Client: The target is the LtfC/p132/Gp6 beta-sandwich domain-containing protein from Gordonia sp., possibly just one domain of it: MAGHRPAHEALILSRGADFVHSWTIADLDPDLDPAVVARIEFARNPATTAAVITTWTASEITARTIAFRQESAVCDALPAGLRYRLMLTVPQTGDDLDICLAVGNVHRIQ

The starting design is a 74-residue minibinder: DVVFLFIYKGGYVVAFDVEREADGLYRVNYYEVRRDGQVLRVRLDSPYTLERIEEIAERLLAILARSEAERLEQ

Predicted structure:
């Protein structure tokens, strides 16, 4: 099967708790281009237009993980009914490679 | 260790935490991209010349600037 499929999993938020989570990834190849950025984009129900309402930047990227830390106040302020995409940008010769690593609903637990 | 600091317009700072090696090389332990209290740290373990480090920093800025411009154009 050609191509990479994003993982389908819920992003879990707990009222009053920080969001602290890591995704496991394949080893990054520093010889290609070590200039990497990762982010979580939040949008309402998947409209075909990209209505991203907020974006969280990764706090740490290693060869094996992409980690996020977000303060509880920011997490609690997110509206209900969001979906998210975990995006990794890796520069390539002449252009960037944007990879969607995970998608899903934002699920709030009280 | 040694820190190389690159300051750019738009409030971006890229900081490389390195250890000096022979022949003009620096082993990058990690770099951080900092803006407005947000910090992204990327851990590496490879040697680079200073010229390559500067190039990495400029590529990071370009990625972030392009992403912001694309969002605003929609």
């Amino acid at each position: 099967m050609a191509g990479h499929r994003p993982a389908h999993e819920a992003l879990i938020l707990s009222r009053g708790a920080d969001f602290v989570h890591s995704w496991t990834i394949a080893d990054l190849d520093p010889d290609l281009d070590p200039a990497v950025v990762a982010r979580i984009e939040f949008a309402r129900n998947p409209a075909t237009t990209a209505a991203v309402i907020t974006t969280w930047t990764a706090s740490e990227i290693t060869a094996r993980t992409i980690a996020f830390r977000q303060e509880s106040a920011v997490c609690d302020a997110l509206p209900a009914g969001l979906r998210y995409r975990l995006m990794l940008t890796v520069p390539q010769t002449g252009d960037d490679l944007d990879i969607c690593l995970a998608v899903g609903n934002v699920h709030r637990i009280q | 260790d040694v820190v190389f600091l690159f300051i750019y317009k738009g409030g971006y700072v890229v900081a490389f935490d390195v250890e000096r090696e022979a022949d003009g090389l620096y082993r990058v332990n990690y770099y951080e991209v900092r803006r407005d209290g947000q910090v992204l740290r990327v851990r590496l373990d490879s040697p680079y010349t200073l010229e390559r480090i500067e190039e990495i920093a400029e590529r990071l800025l370009a990625i972030l600037a392009r992403s912001e411009a694309e969002r605003l154009e929609q």

Where do they meet?

Consultant: The binder's fourth strand pairs with the target's strand at S59 and I61. Its helix lies across the target's D33 to V37 stretch and reaches T89, P91 and D96. All structures and outcomes here come from prediction, with nothing measured in an assay.

Client: What happens with L40M, in the binder's fourth strand?

Consultant: Predicted affinity rises. Leucine touches the target's V37, A58, S59, E60 and I61. Methionine keeps V37, A58 and I61 and trades the others for T57, so its flexible chain may fit this surface better. This candidate becomes the parent sequence, the baseline for what follows.

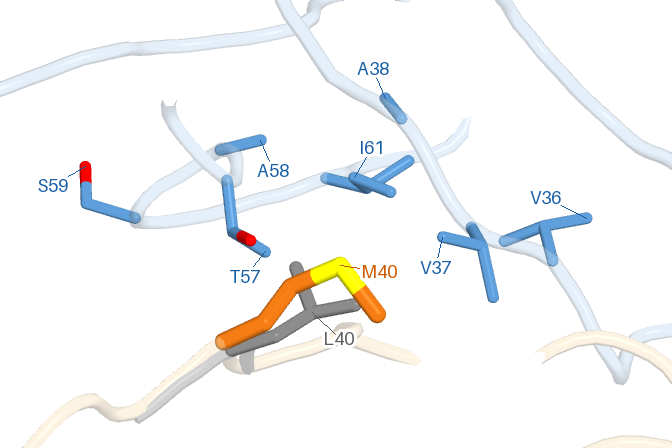
L40M near the target's V37, T57, A58 and I61, with the old side chain gray, the new one orange and target residues blue. Dashes in these pictures mark polar contacts in a single prediction; some don't hold up in repeat predictions, and the text doesn't count them.

Client: And I56D, in the helix?

Consultant: The calculation strongly disfavors it. Isoleucine rests on the target's P34 and A35, whereas aspartate leaves no reliably placed complex. A charge probably suits this nonpolar patch poorly.

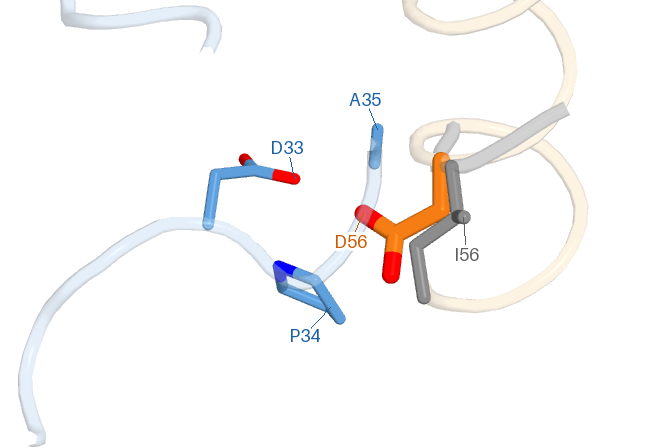
I56D laid onto the parent's pose, beside the target's D33, P34 and A35.

Client: What about R41Q, in the fourth strand?

Consultant: That is a large predicted loss. Arginine's backbone hydrogen-bonds to the target's S59 and I61, and with glutamine the binder's placement becomes uncertain. Glutamine could make the same backbone bonds, so the missing positive charge near the target's E60 may be responsible.

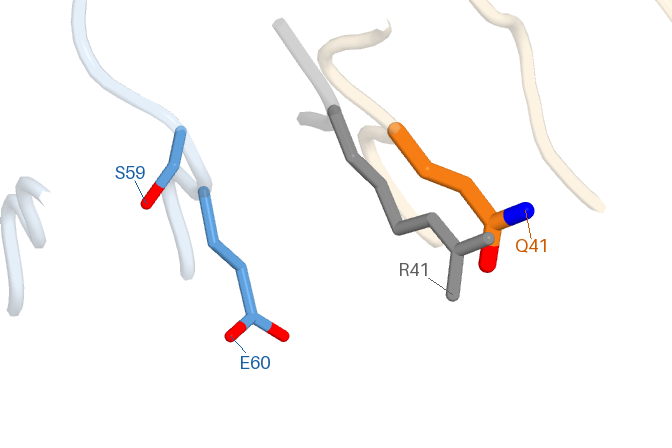
R41Q beside the target's S59 and E60.

Client: How does V3E, in the first strand, fare?

Consultant: It is expected to enhance affinity. Neither residue makes lasting contact with the target, so the interface offers no explanation. The mutation joins M40 in the parent sequence.

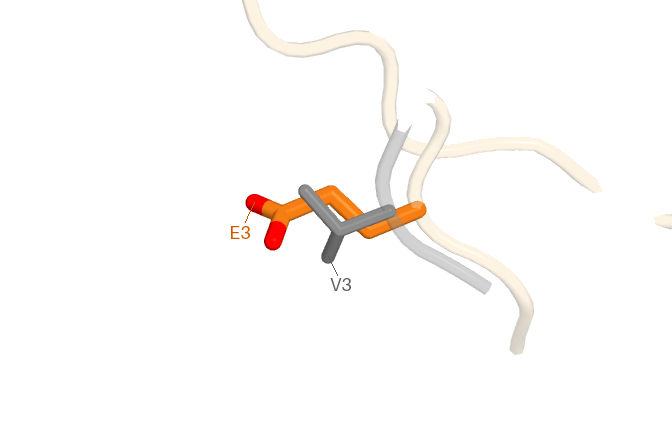
V3E, with no target residue close enough to draw.

Client: And Y31L, in the third strand?

Consultant: Predicted affinity falls sharply. Tyrosine hydrogen-bonds to the target's backbone at P34 and V36. Leucine's side chain cannot do that, which may be why no convincing complex emerges.

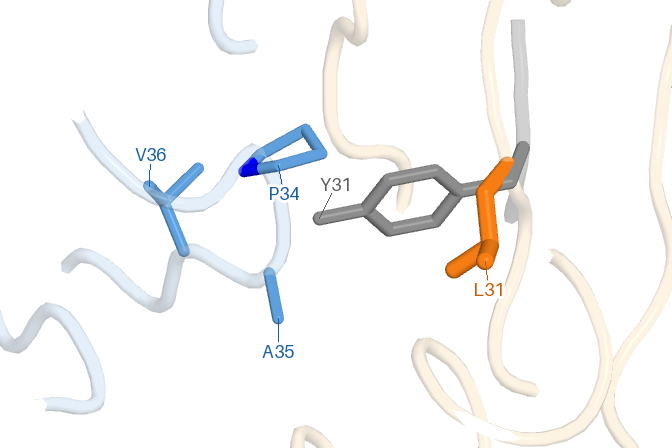
Y31L laid onto the parent's pose, near the target's P34, A35 and V36.

Client: What does L60V do in the helix?

Consultant: The calculation favors it. Leucine contacts the target's A35 and V36, valine only A35. Elsewhere, the binder's L44 gains the target's P30 and D31, while other contacts go, including the hydrogen bond from the binder's Y31 to V36. A smaller side chain may let the helix settle differently. V60 is carried forward.

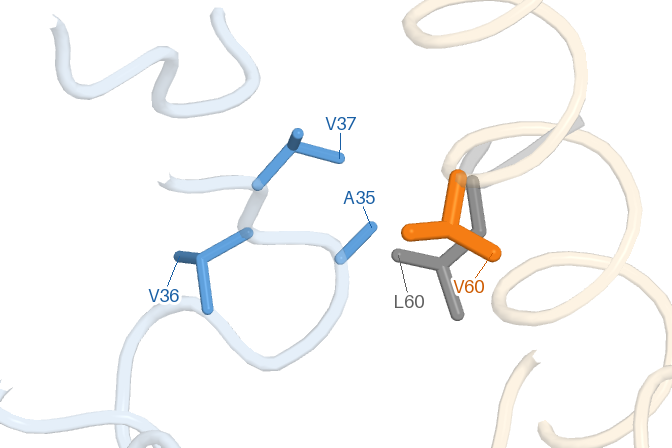
L60V beside the target's A35, V36 and V37.

Client: And S67Q, further along the helix?

Consultant: It brings a predicted gain. Serine only grazes the target's R39, while glutamine lies against it and hydrogen-bonds to the target's T89. The extra reach probably outweighs the binder's lost contacts with the target's D31. The parent sequence now carries E3, M40, V60 and Q67.

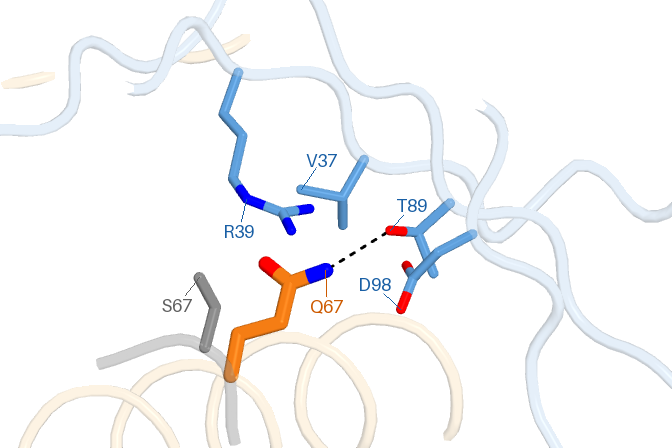
S67Q among the target's V37, R39, T89 and D98.

Client: What about L25T, in the third strand?

Consultant: Predicted affinity is about the same. Neither side chain engages the target steadily, and a new hydrogen bond from the binder's S46 to the target's D31 brings no clear benefit. The parent sequence stands.

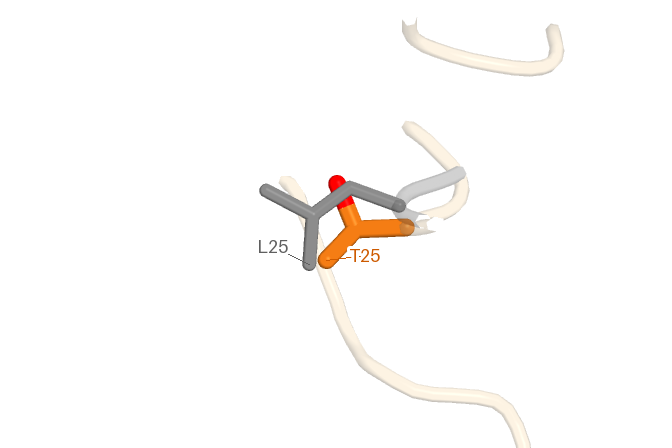
L25T, with no target residue near enough to show.

Client: And L64H, in the helix?

Consultant: The calculation is essentially indifferent, so leucine stays. Both residues lean on the target's V37, suggesting that this contact tolerates a more polar ring.

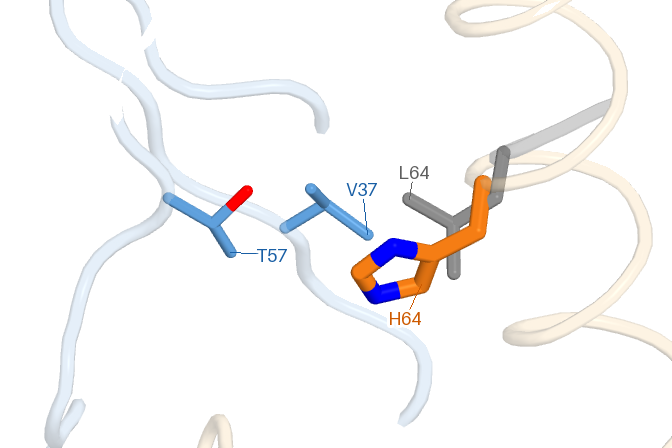
L64H near the target's V37 and T57.

Client: How does V60S compare?

Consultant: It is expected to reduce affinity. Serine still touches the target's A35, but the binder's Y31, R59 and R66 lose contacts with the target's P34, P91 and D98, respectively. With valine ahead of both leucine and serine, the position seems to prefer a compact nonpolar group.

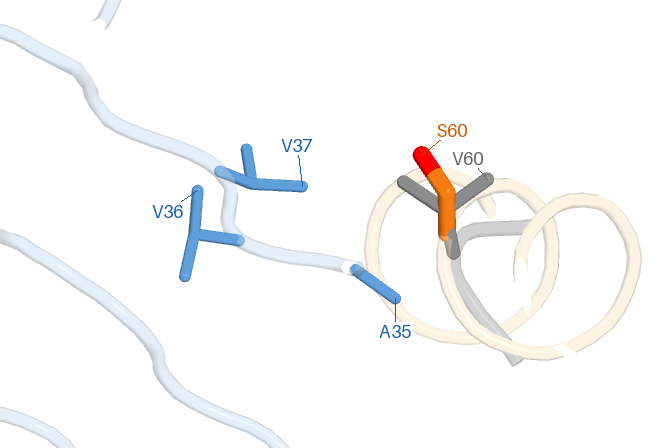
V60S beside the target's A35, V36 and V37.

Client: What happens with E68Y, late in the helix?

Consultant: The result is a predicted loss. Neither residue holds a contact with the target. The binder's R71 gains the target's T55, but its Y31, R59 and I63 lose contacts with the target's P34, Q92 and D96, so any effect looks indirect.

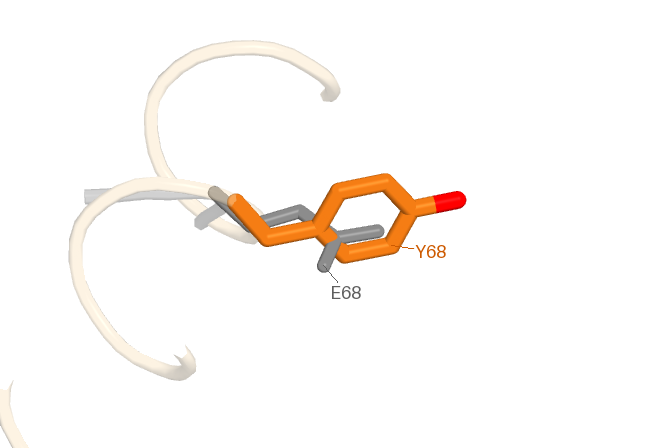
E68Y, with no target residue within drawing range.

Client: And Q67L?

Consultant: Predicted affinity hardly moves, and glutamine is retained. Leucine keeps the packing against the target's R39 without the hydrogen bond to T89. That suggests reaching R39 matters more than the bond, although other contacts shift too.

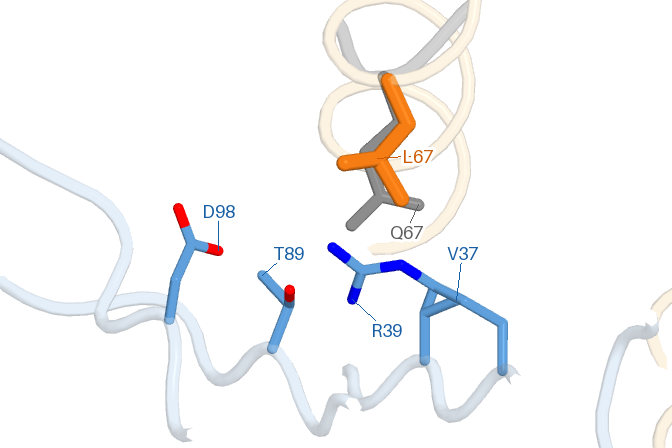
Q67L among the target's V37, R39, T89 and D98.

Client: What about Y31R?

Consultant: It is disfavored by the calculation. Arginine preserves the hydrogen bonds to the target's P34 and V36 backbone but loses tyrosine's packing on P34, and the binder's M40 and I63 lose the target's V37. Since leucine fares worse still, both hydrogen bonding and the ring probably contribute.

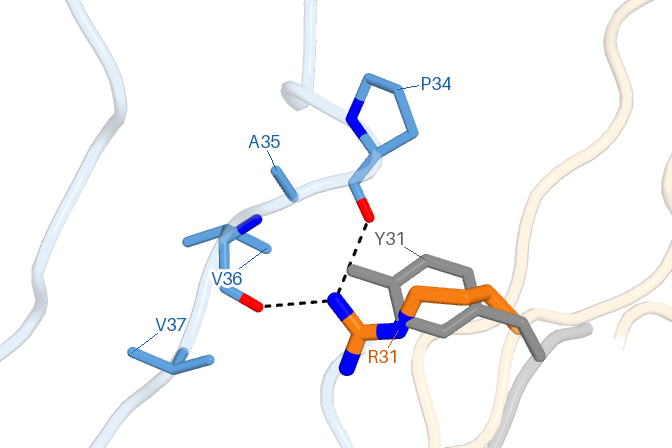
Y31R beside the target's P34, A35, V36 and V37.

Client: And R66H, in the helix?

Consultant: Predicted affinity falls. Arginine forms salt bridges with the target's D96 and D98, while histidine makes no lasting contact. Shorter and mostly uncharged, it is probably a poor partner for this acidic pair.

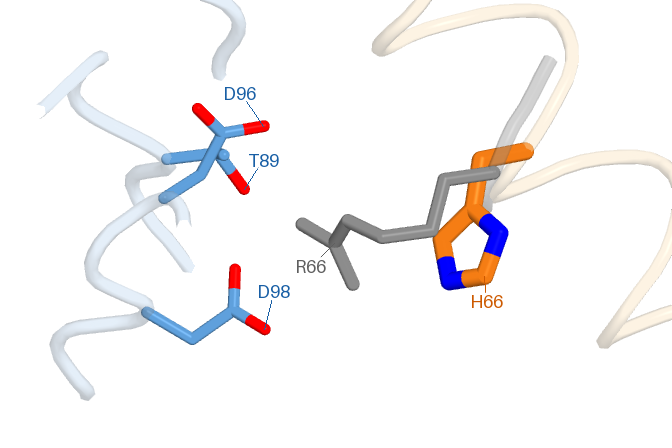
R66H near the target's T89, D96 and D98.

Client: How does V42L, in the fourth strand, fare?

Consultant: It is expected to reduce affinity greatly. Valine sits against the target's V36 and I61. Leucine keeps I61 but swaps V36 for P30, and the binder's R66 loses its salt bridge to the target's D98. The longer side chain may disturb a snug fit beside the paired strands.

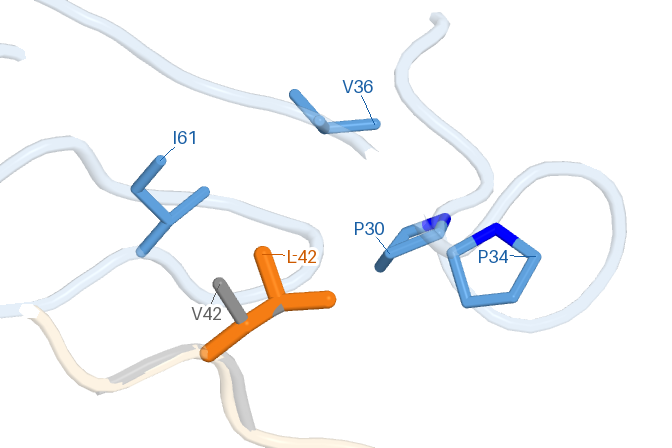
V42L among the target's P30, P34, V36 and I61.

Client: And I56W?

Consultant: The predicted loss is large. Isoleucine covers the target's P34 and A35, tryptophan only P34, and the binder's Y48 also loses P34. Taken with aspartate, this suggests the spot needs a nonpolar side chain of moderate size.

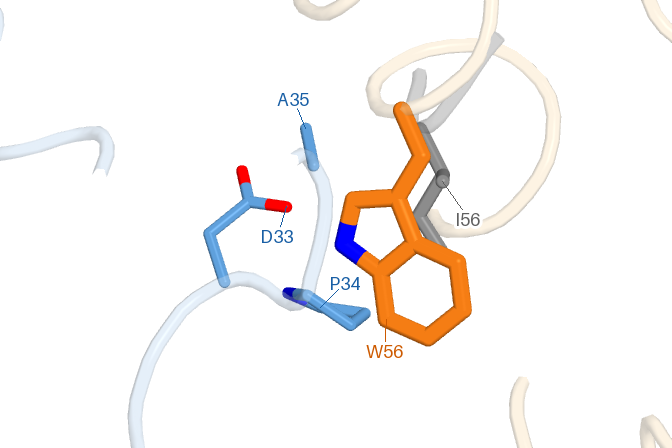
I56W beside the target's D33, P34 and A35.

Client: Which design comes out best overall?

Consultant: The one carrying V3E, L40M, L60V and S67Q, which has a confidently modelled interface and is strongly favored over the start by the calculation: DVEFLFIYKGGYVVAFDVEREADGLYRVNYYEVRRDGQVMRVRLDSPYTLERIEEIAERVLAILARQEAERLEQ

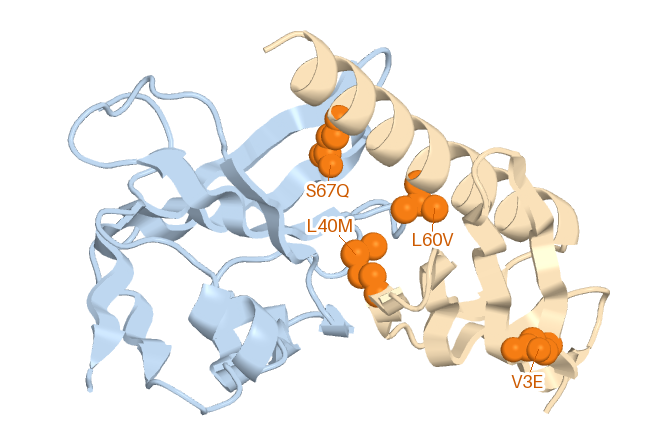
The final complex, with the target pale blue, the binder pale orange and side chains that differ from the start as orange spheres.

Client: So what does this target want from a binder?

Consultant: The predictions favor a strand whose backbone pairs with the target's S59 and I61, here through the binder's R41 and R43, both arginines lying against the target's E60. Around the target's P34 to V37, they favor closely fitted side chains on the binder: methionine at 40, valine at 42 and 60, isoleucine at 56, and tyrosine at 31 for both packing and backbone hydrogen bonds. Further along the helix, they favor arginine at 66 for the target's D96 and D98, and glutamine or leucine at 67 to reach its R39. Position 64 accepts leucine or histidine.

The predictions argue against extra bulk at binder positions 42 and 56, a negative charge at 56, serine at 60, leucine or arginine in place of Y31, and giving up the charge at 41 or 66. They also favor glutamate at 3 and 68, for reasons that direct contacts do not reveal.